# Shaping a minibinder against a BLUF domain protein

The target was a BLUF domain-containing protein from Polynucleobacter, and the sequence used may represent just one domain of it. The site spanned helices, a neighbouring strand and a short stretch of loop.

Target sequence: MSKSQLISVSYISKATQDMGVLALMRLTDQAAQLNQKLGLSGVLFYENQHFGQILEGPRTEVMTIWEKIQRDPRHQQVRLLKLEEIEKRSFPAWSMRFFLAKEIIAKMPSLTGVLDGLPEHDVELLRLMRSAAE

Starting minibinder, 91 residues: QKYEEDNIYEVYNPETNIRIELRFREDENDDNIRLYIRIYRLDDDGKSSQELFSAEVEYDDEVEEKLDDLLDRILDGDDEALEELEEFAKQ

Computed backbone of the complex, before any changes:
Amino acid sequence: MSKSQLISVSYISKATQDMGVLALMRLTDQAAQLNQKLGLSGVLFYENQHFGQILEGPRTEVMTIWEKIQRDPRHQQVRLLKLEEIEKRSFPAWSMRFFLAKEIIAKMPSLTGVLDGLPEHDVELLRLMRSAAE
Amino acid sequence: QKYEEDNIYEVYNPETNIRIELRFREDENDDNIRLYIRIYRLDDDGKSSQELFSAEVEYDDEVEEKLDDLLDRILDGDDEALEELEEFAKQ
């Protein structure tokens, strides 16, 4: 497998402290700047003190960022949902796009159960995240 | 293709019809971060909007919690928070 093979990583986690809109948008801006430099793309969700993220790009860069994500003190209980090789990106236009809980709850009321970390909802969360990002 | 969209962040509350747009800018020669804030109210049918606030403010970790509180309250329709933000933007 080539180091330039595109992969997608998705995960759910719980924020260590509740975050306000400004802090979340600053986090998203910082992630977008880094992703642009590394050729990564993705989406970030925040709902009920939980993060959800899908990150795409070349394997080496994705795995490097994934290691940093797992050590970030702003969240805990980080759970990998899926890691897979992909043929093309799902979010090529976005270095990082963010969704707030108010937007998510109005459109995806079932997401709350998935954010509690239940395994059977992993596929549903990814579907909801990708659908909302379109 | 859509680089401009990656630099402008927005949130909207459909109960109040208030939209807040944010853009962060870091100056290479200055340790301070600039934050562009634009706040609109859409009318009930969404066909027009009124700008309630527009300014660039300096932003750092010391003022983050206060600004976050103000923006959250404004999004929920708190007119006092809007007045406080206006005073903050002056100095």

All structures and changes in binding described here were computed, with none measured in the laboratory.

Initially, binder strand residues Tyr9, Val11, Leu22 and Phe24 gathered around target Met25, while a binder helix lay against target Leu22. Each mutant was made from the best design so far and compared with it. Its swaps were carried forward only if it ranked better.

## The first strand and the rim

The mutant combining E10I and L75V ranked worse. Binder Glu10, on the first strand, had only grazed target Met25, and Leu75, on the binder helix, had lacked a steady partner. The new complex could not be modelled reliably, and the old contacts did not explain the decline.

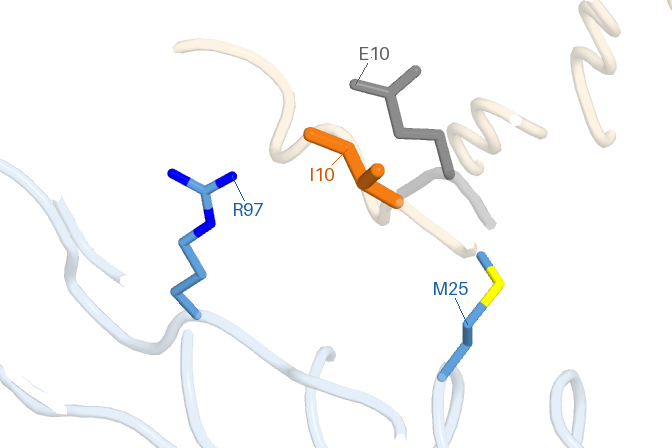
E10I near target Met25 and Arg97, with the old side chain in gray, the new one in orange and target residues in blue. The close-ups each come from a single predicted structure, whose polar contacts are dashed; the description keeps to bonds found in a majority of the models.

Two loop swaps, K2P and Y59E, were together predicted to be helpful and were kept. Binder Tyr59 had rested against target Leu22 and Arg26. Glu59 instead formed a salt bridge with that arginine, as did binder Glu64. Position 2 had no lasting contact either way, so charge pairing was the likelier explanation, although neither swap was tested alone.

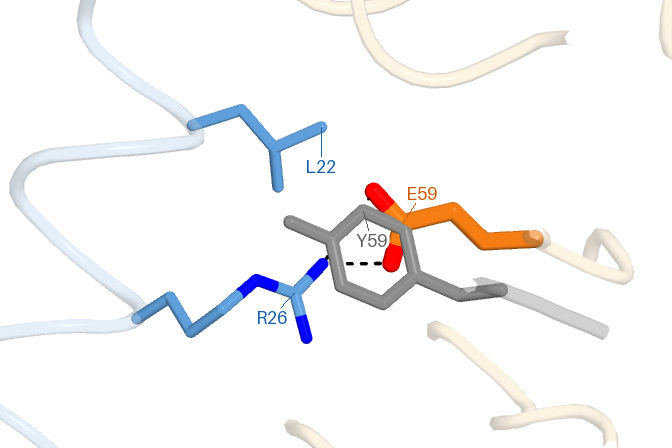
Y59E beside target Leu22 and Arg26.

N13D with L75W came out behind in the prediction. Binder Asn13, on the first strand, had brushed target Lys102, while Leu75 had lightly touched target Val21 and Leu100. Tryptophan may have been too bulky, but no dependable binding arrangement emerged to support that idea.

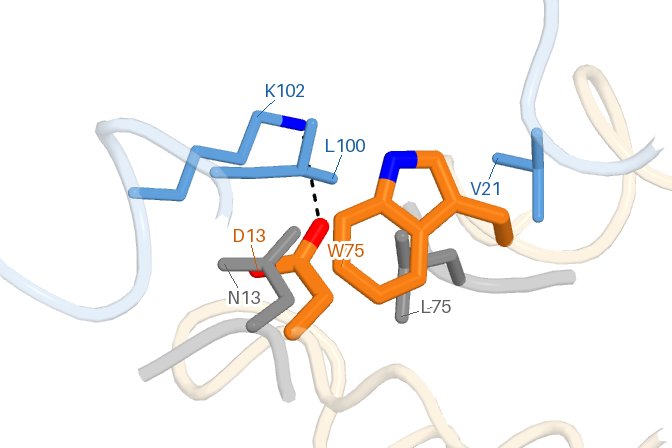
L75W and N13D with target Val21, Leu100 and Lys102.

## The face of the sheet

V11M, on the first strand, ranked far worse. Binder Val11 had nestled against target Val21 and Leu100, whereas the mutant could not be placed on the target with confidence. Both side chains are hydrophobic, which suggested that methionine's long, unbranched shape was the problem.

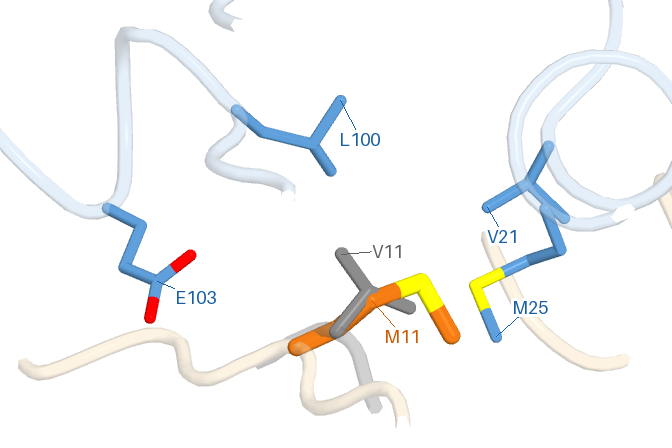
V11M among target Val21, Met25, Leu100 and Glu103.

For L22Y and F24D, on the second strand, the predicted effect was strongly negative. Both original binder residues had touched target Leu22 and Met25, with Phe24 also reaching target Arg26 and Asp29. The mutant's placement was uncertain. Burying a hydroxyl and a charge against nonpolar groups would probably be costly, though their effects could not be separated.

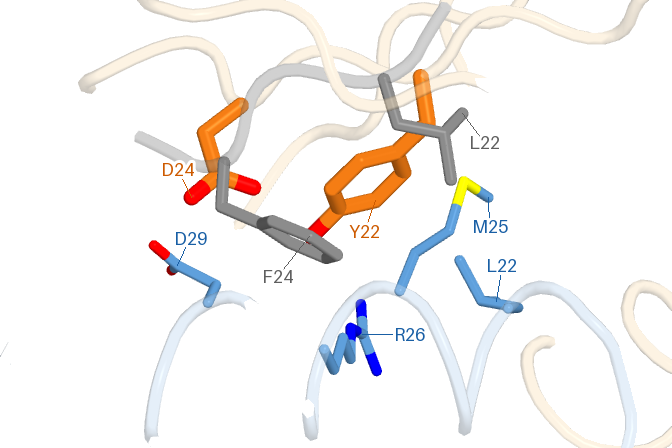
L22Y and F24D opposite target Leu22, Met25, Arg26 and Asp29.

F24M alone was predicted to be harmful. Binder Met24 still met target Arg26 and Asp29 but lost target Leu22 and Met25. A broad, rigid ring apparently covered this helix better than a thin, flexible chain.

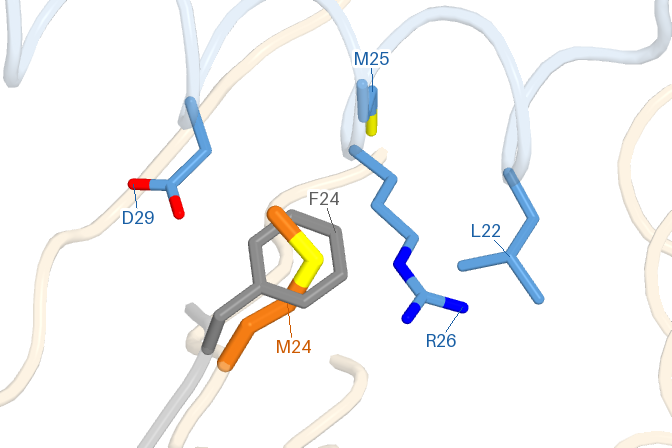
F24M facing target Leu22, Met25, Arg26 and Asp29.

The first-strand pair V11I and Y12F ranked better and was carried forward. Binder Ile11 retained target Val21 and Leu100 and added Phe98, while binder Phe12 leaned on target Glu103 as tyrosine had. Elsewhere, binder Leu71 and Leu75 settled against target Val21, and binder Glu15 replaced Asp76 as the partner of target Lys102. Unlike methionine, isoleucine adds volume while keeping valine's branching, a plausible advantage that this double swap did not isolate.

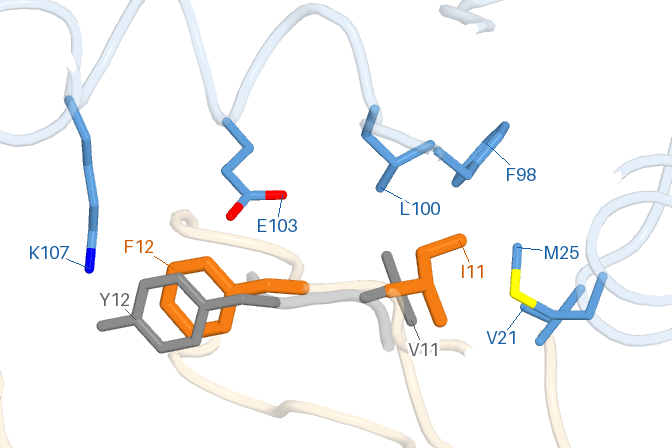
V11I and Y12F with target Val21, Met25, Phe98, Leu100 and Glu103.

## Where the helices met

D68E, in the binder helix, had a negative predicted effect. Asp68 had touched target Gly20 and Leu22 and hydrogen-bonded to the backbone of target Val21 and Leu22. Glutamate kept only the Leu22 packing, presumably because its extra methylene carried the carboxylate out of position.

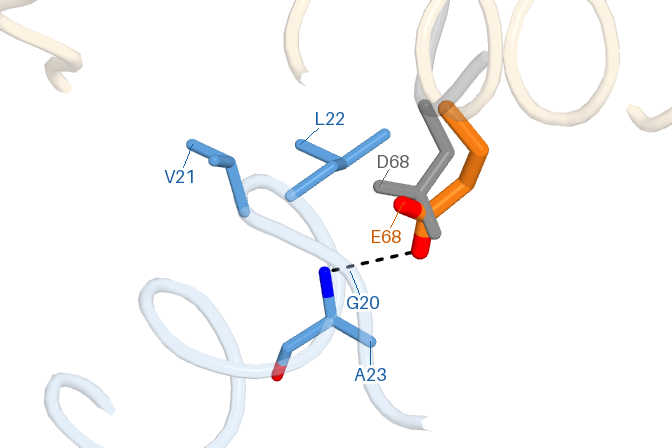
D68E next to target Gly20, Val21, Leu22 and Ala23.

D68A came out ahead in the prediction and was retained. Alanine also gave up the hydrogen bonds and touched only target Leu22, so contacts alone did not explain the contrast. One possibility is that aspartate's bonds only partly repaid the cost of stripping water from its charge. Glutamate would pay that cost without the bonds, and alanine would avoid it.

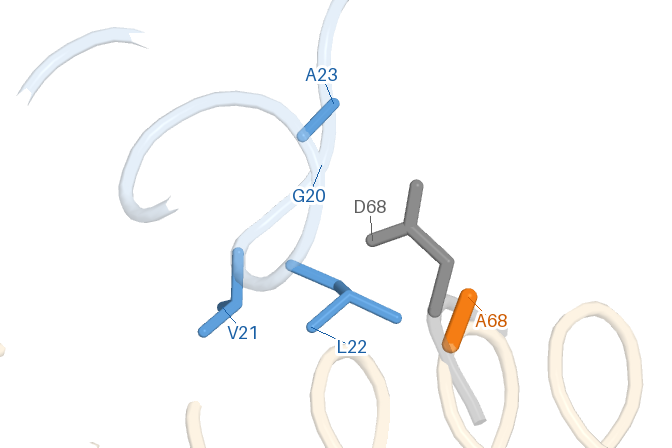
D68A alongside target Gly20, Val21, Leu22 and Ala23.

## Along the first strand

E10A was predicted to be very harmful. In the best design so far, binder Glu10 lay along target Arg97 and formed a salt bridge with it. Alanine merely skimmed target Met25 and Phe98, and binder Leu71 lost target Val21. Removing both the reach and the charge needed for that arginine probably accounted for the drop.

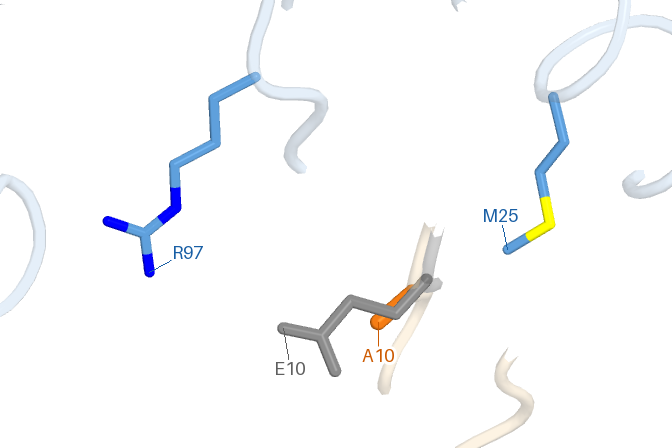
E10A with target Met25 and Arg97.

Together, Y9V, N13D and E15D had a positive predicted effect, and all were kept. Binder Val9 gave up tyrosine's contact with target Ala32 and its hydrogen bond to Asp29, but packed against target Met25, Thr28 and Asp29. Binder Ile20 also reached that methionine. Binder Asp13 turned a glancing contact with target Lys102 into a salt bridge, while Asp15, in the adjoining loop, preserved its predecessor's bridge to the same lysine.

Either packing or charge could have helped. N13D had also appeared in a losing mutant, a reminder that a group's outcome cannot be assigned to each member.

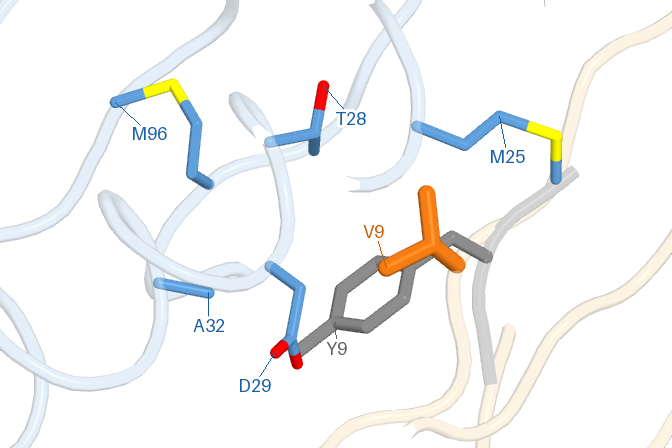
Y9V among target Met25, Thr28, Asp29, Ala32 and Met96.

## The length of the binder helix

Y3E with L75R ranked worse. Binder position 3, in a loop, made no persistent contact before or after. Arg75 kept leucine's contact with target Val21 and reached target Leu100, but brought a positive charge near target Lys102. Repulsion may have outweighed the added packing.

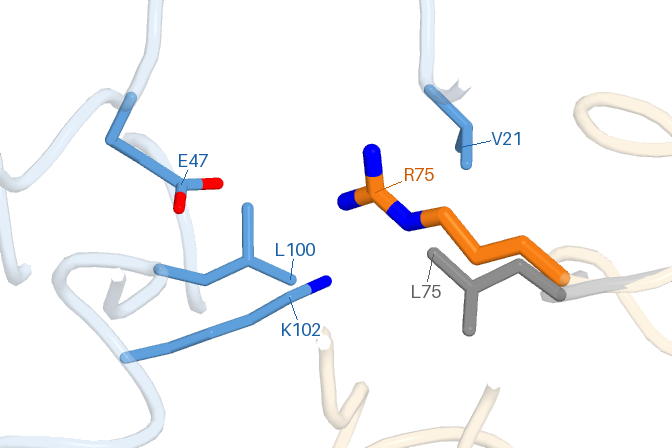
L75R near target Val21, Glu47, Leu100 and Lys102.

The mutant carrying E64I and L75W fell far behind in the prediction. Binder Ile64 exchanged the salt bridge with target Arg26 for contact with target Leu22, and Trp75 touched target Leu100 as well as Val21. Extra hydrophobic contact seemingly could not replace the charge pair, although tryptophan's bulk may also have mattered.

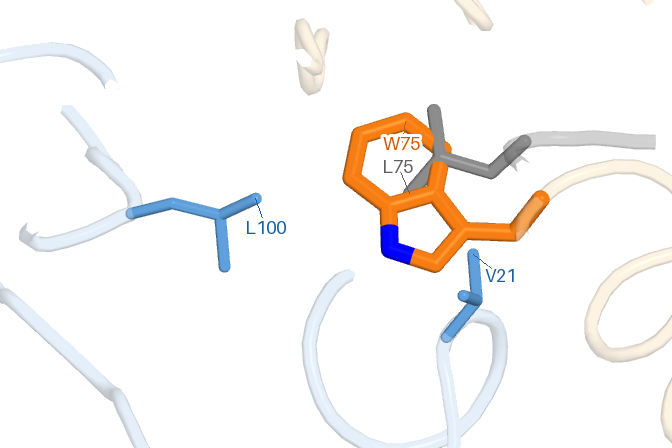
L75W beside target Val21 and Leu100.

E64M with D72E had a strongly negative predicted effect. Binder Met64 likewise traded target Arg26 for Leu22. Glu72 kept aspartate's hydrogen bond to the backbone of target Val21 and added packing there. However, binder Phe24 lost target Leu22, and binder Leu71 lost both Val21 and Leu22, so disturbed packing may have compounded the missing bridge.

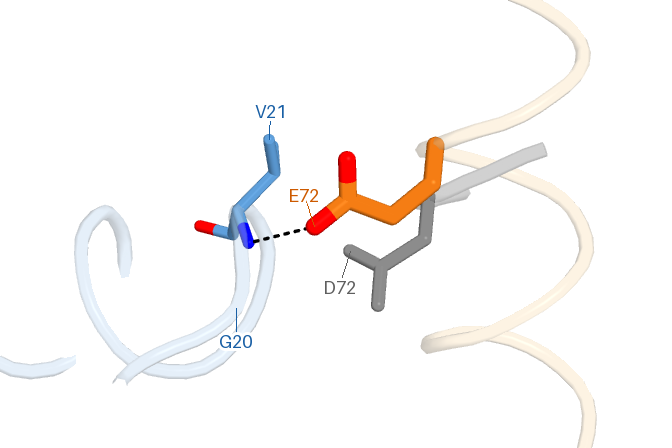
D72E with target Gly20 and Val21.

L67H and L71V together ranked far worse. Binder position 67 only grazed target Leu22 with either side chain, while the shortened Val71 held target Val21 but no longer reached Leu22. Binder Phe24 also lost that leucine, and binder Glu10 parted from target Arg97, suggesting a shift across the interface.

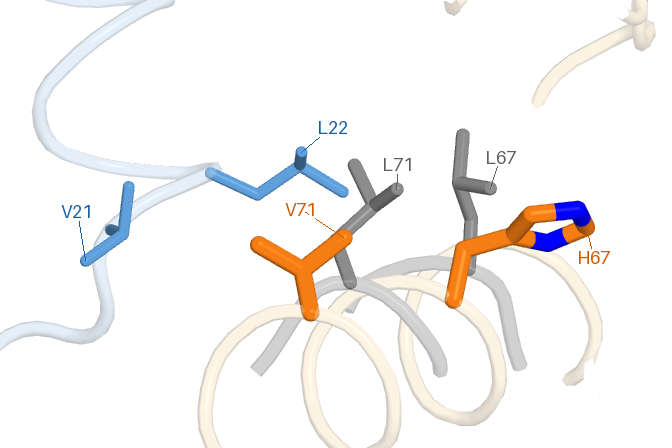
L71V and L67H opposite target Val21 and Leu22.

## The loops and neighbouring strands

The loop swaps D6R and E59K were jointly predicted to be very harmful. Neither Asp6 nor Arg6 of the binder held a steady contact in this comparison. Lys59 replaced a salt bridge to target Arg26 with a nearby like charge, making repulsion the likely cause.

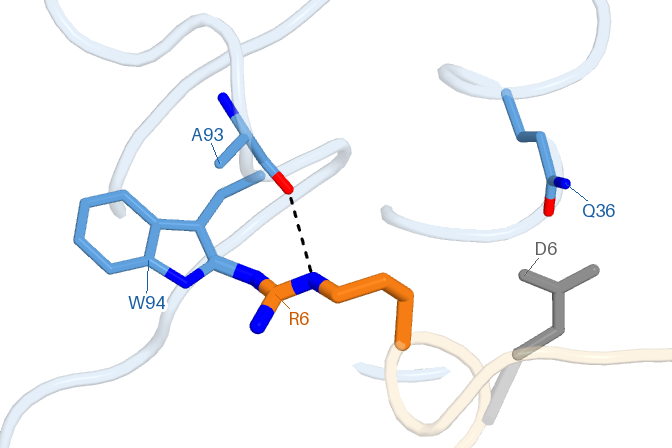
D6R with target Gln36, Ala93 and Trp94.

Combining E10M, F24Y and E59Q put the mutant far behind in the prediction. Binder Met10 lay against target Trp94 and Arg97 without glutamate's salt bridge, and neutral Gln59 let go of target Arg26. Binder Tyr24, with its added hydroxyl, kept target Arg26 but lost Leu22, Met25 and Asp29. Any of these losses could have contributed.

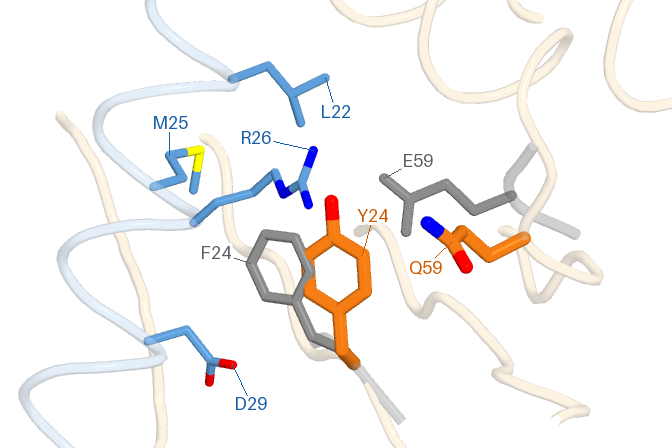
F24Y and E59Q near target Leu22, Met25, Arg26 and Asp29.

## The whole interface

The best design overall carried K2P, Y9V, V11I, Y12F, N13D, E15D, Y59E and D68A. It ranked far better than the start, and its interface was predicted with confidence.

Final sequence: QPYEEDNIVEIFDPDTNIRIELRFREDENDDNIRLYIRIYRLDDDGKSSQELFSAEVEEDDEVEEKLADLLDRILDGDDEALEELEEFAKQ

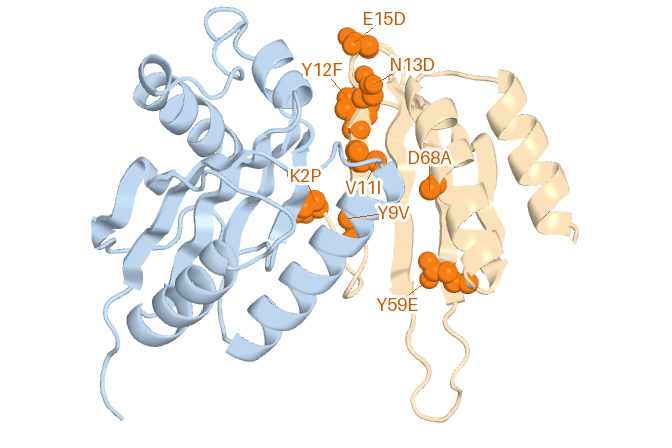
The final complex, with the target in pale blue, the binder in pale orange and side chains that differ from the start as orange spheres.

The predictions favored a closely fitted hydrophobic centre over target Val21, Leu22, Met25, Phe98 and Leu100. The binder supplied branched Ile11 and aromatic Phe24, supported by Val9, Ile20 and Leu22 on its strands and Leu71 and Leu75 on its helix. Small, neutral alanine was preferred at binder position 68, while nearby Asp72 hydrogen-bonded to the target backbone.

Around that centre, they favored acidic binder residues facing the target's basic ones: Glu10 for Arg97, Asp13 and Asp15 for Lys102, and Glu59 and Glu64 for Arg26.

Single swaps argued against methionine at binder positions 11 and 24, glutamate at 68 and alanine at 10. Combined swaps suggested also avoiding polar groups at 24, replacements for Leu71 or Leu75, positive charges near target Arg26 or Lys102, and the exchange of a rim salt bridge for more hydrophobic contact.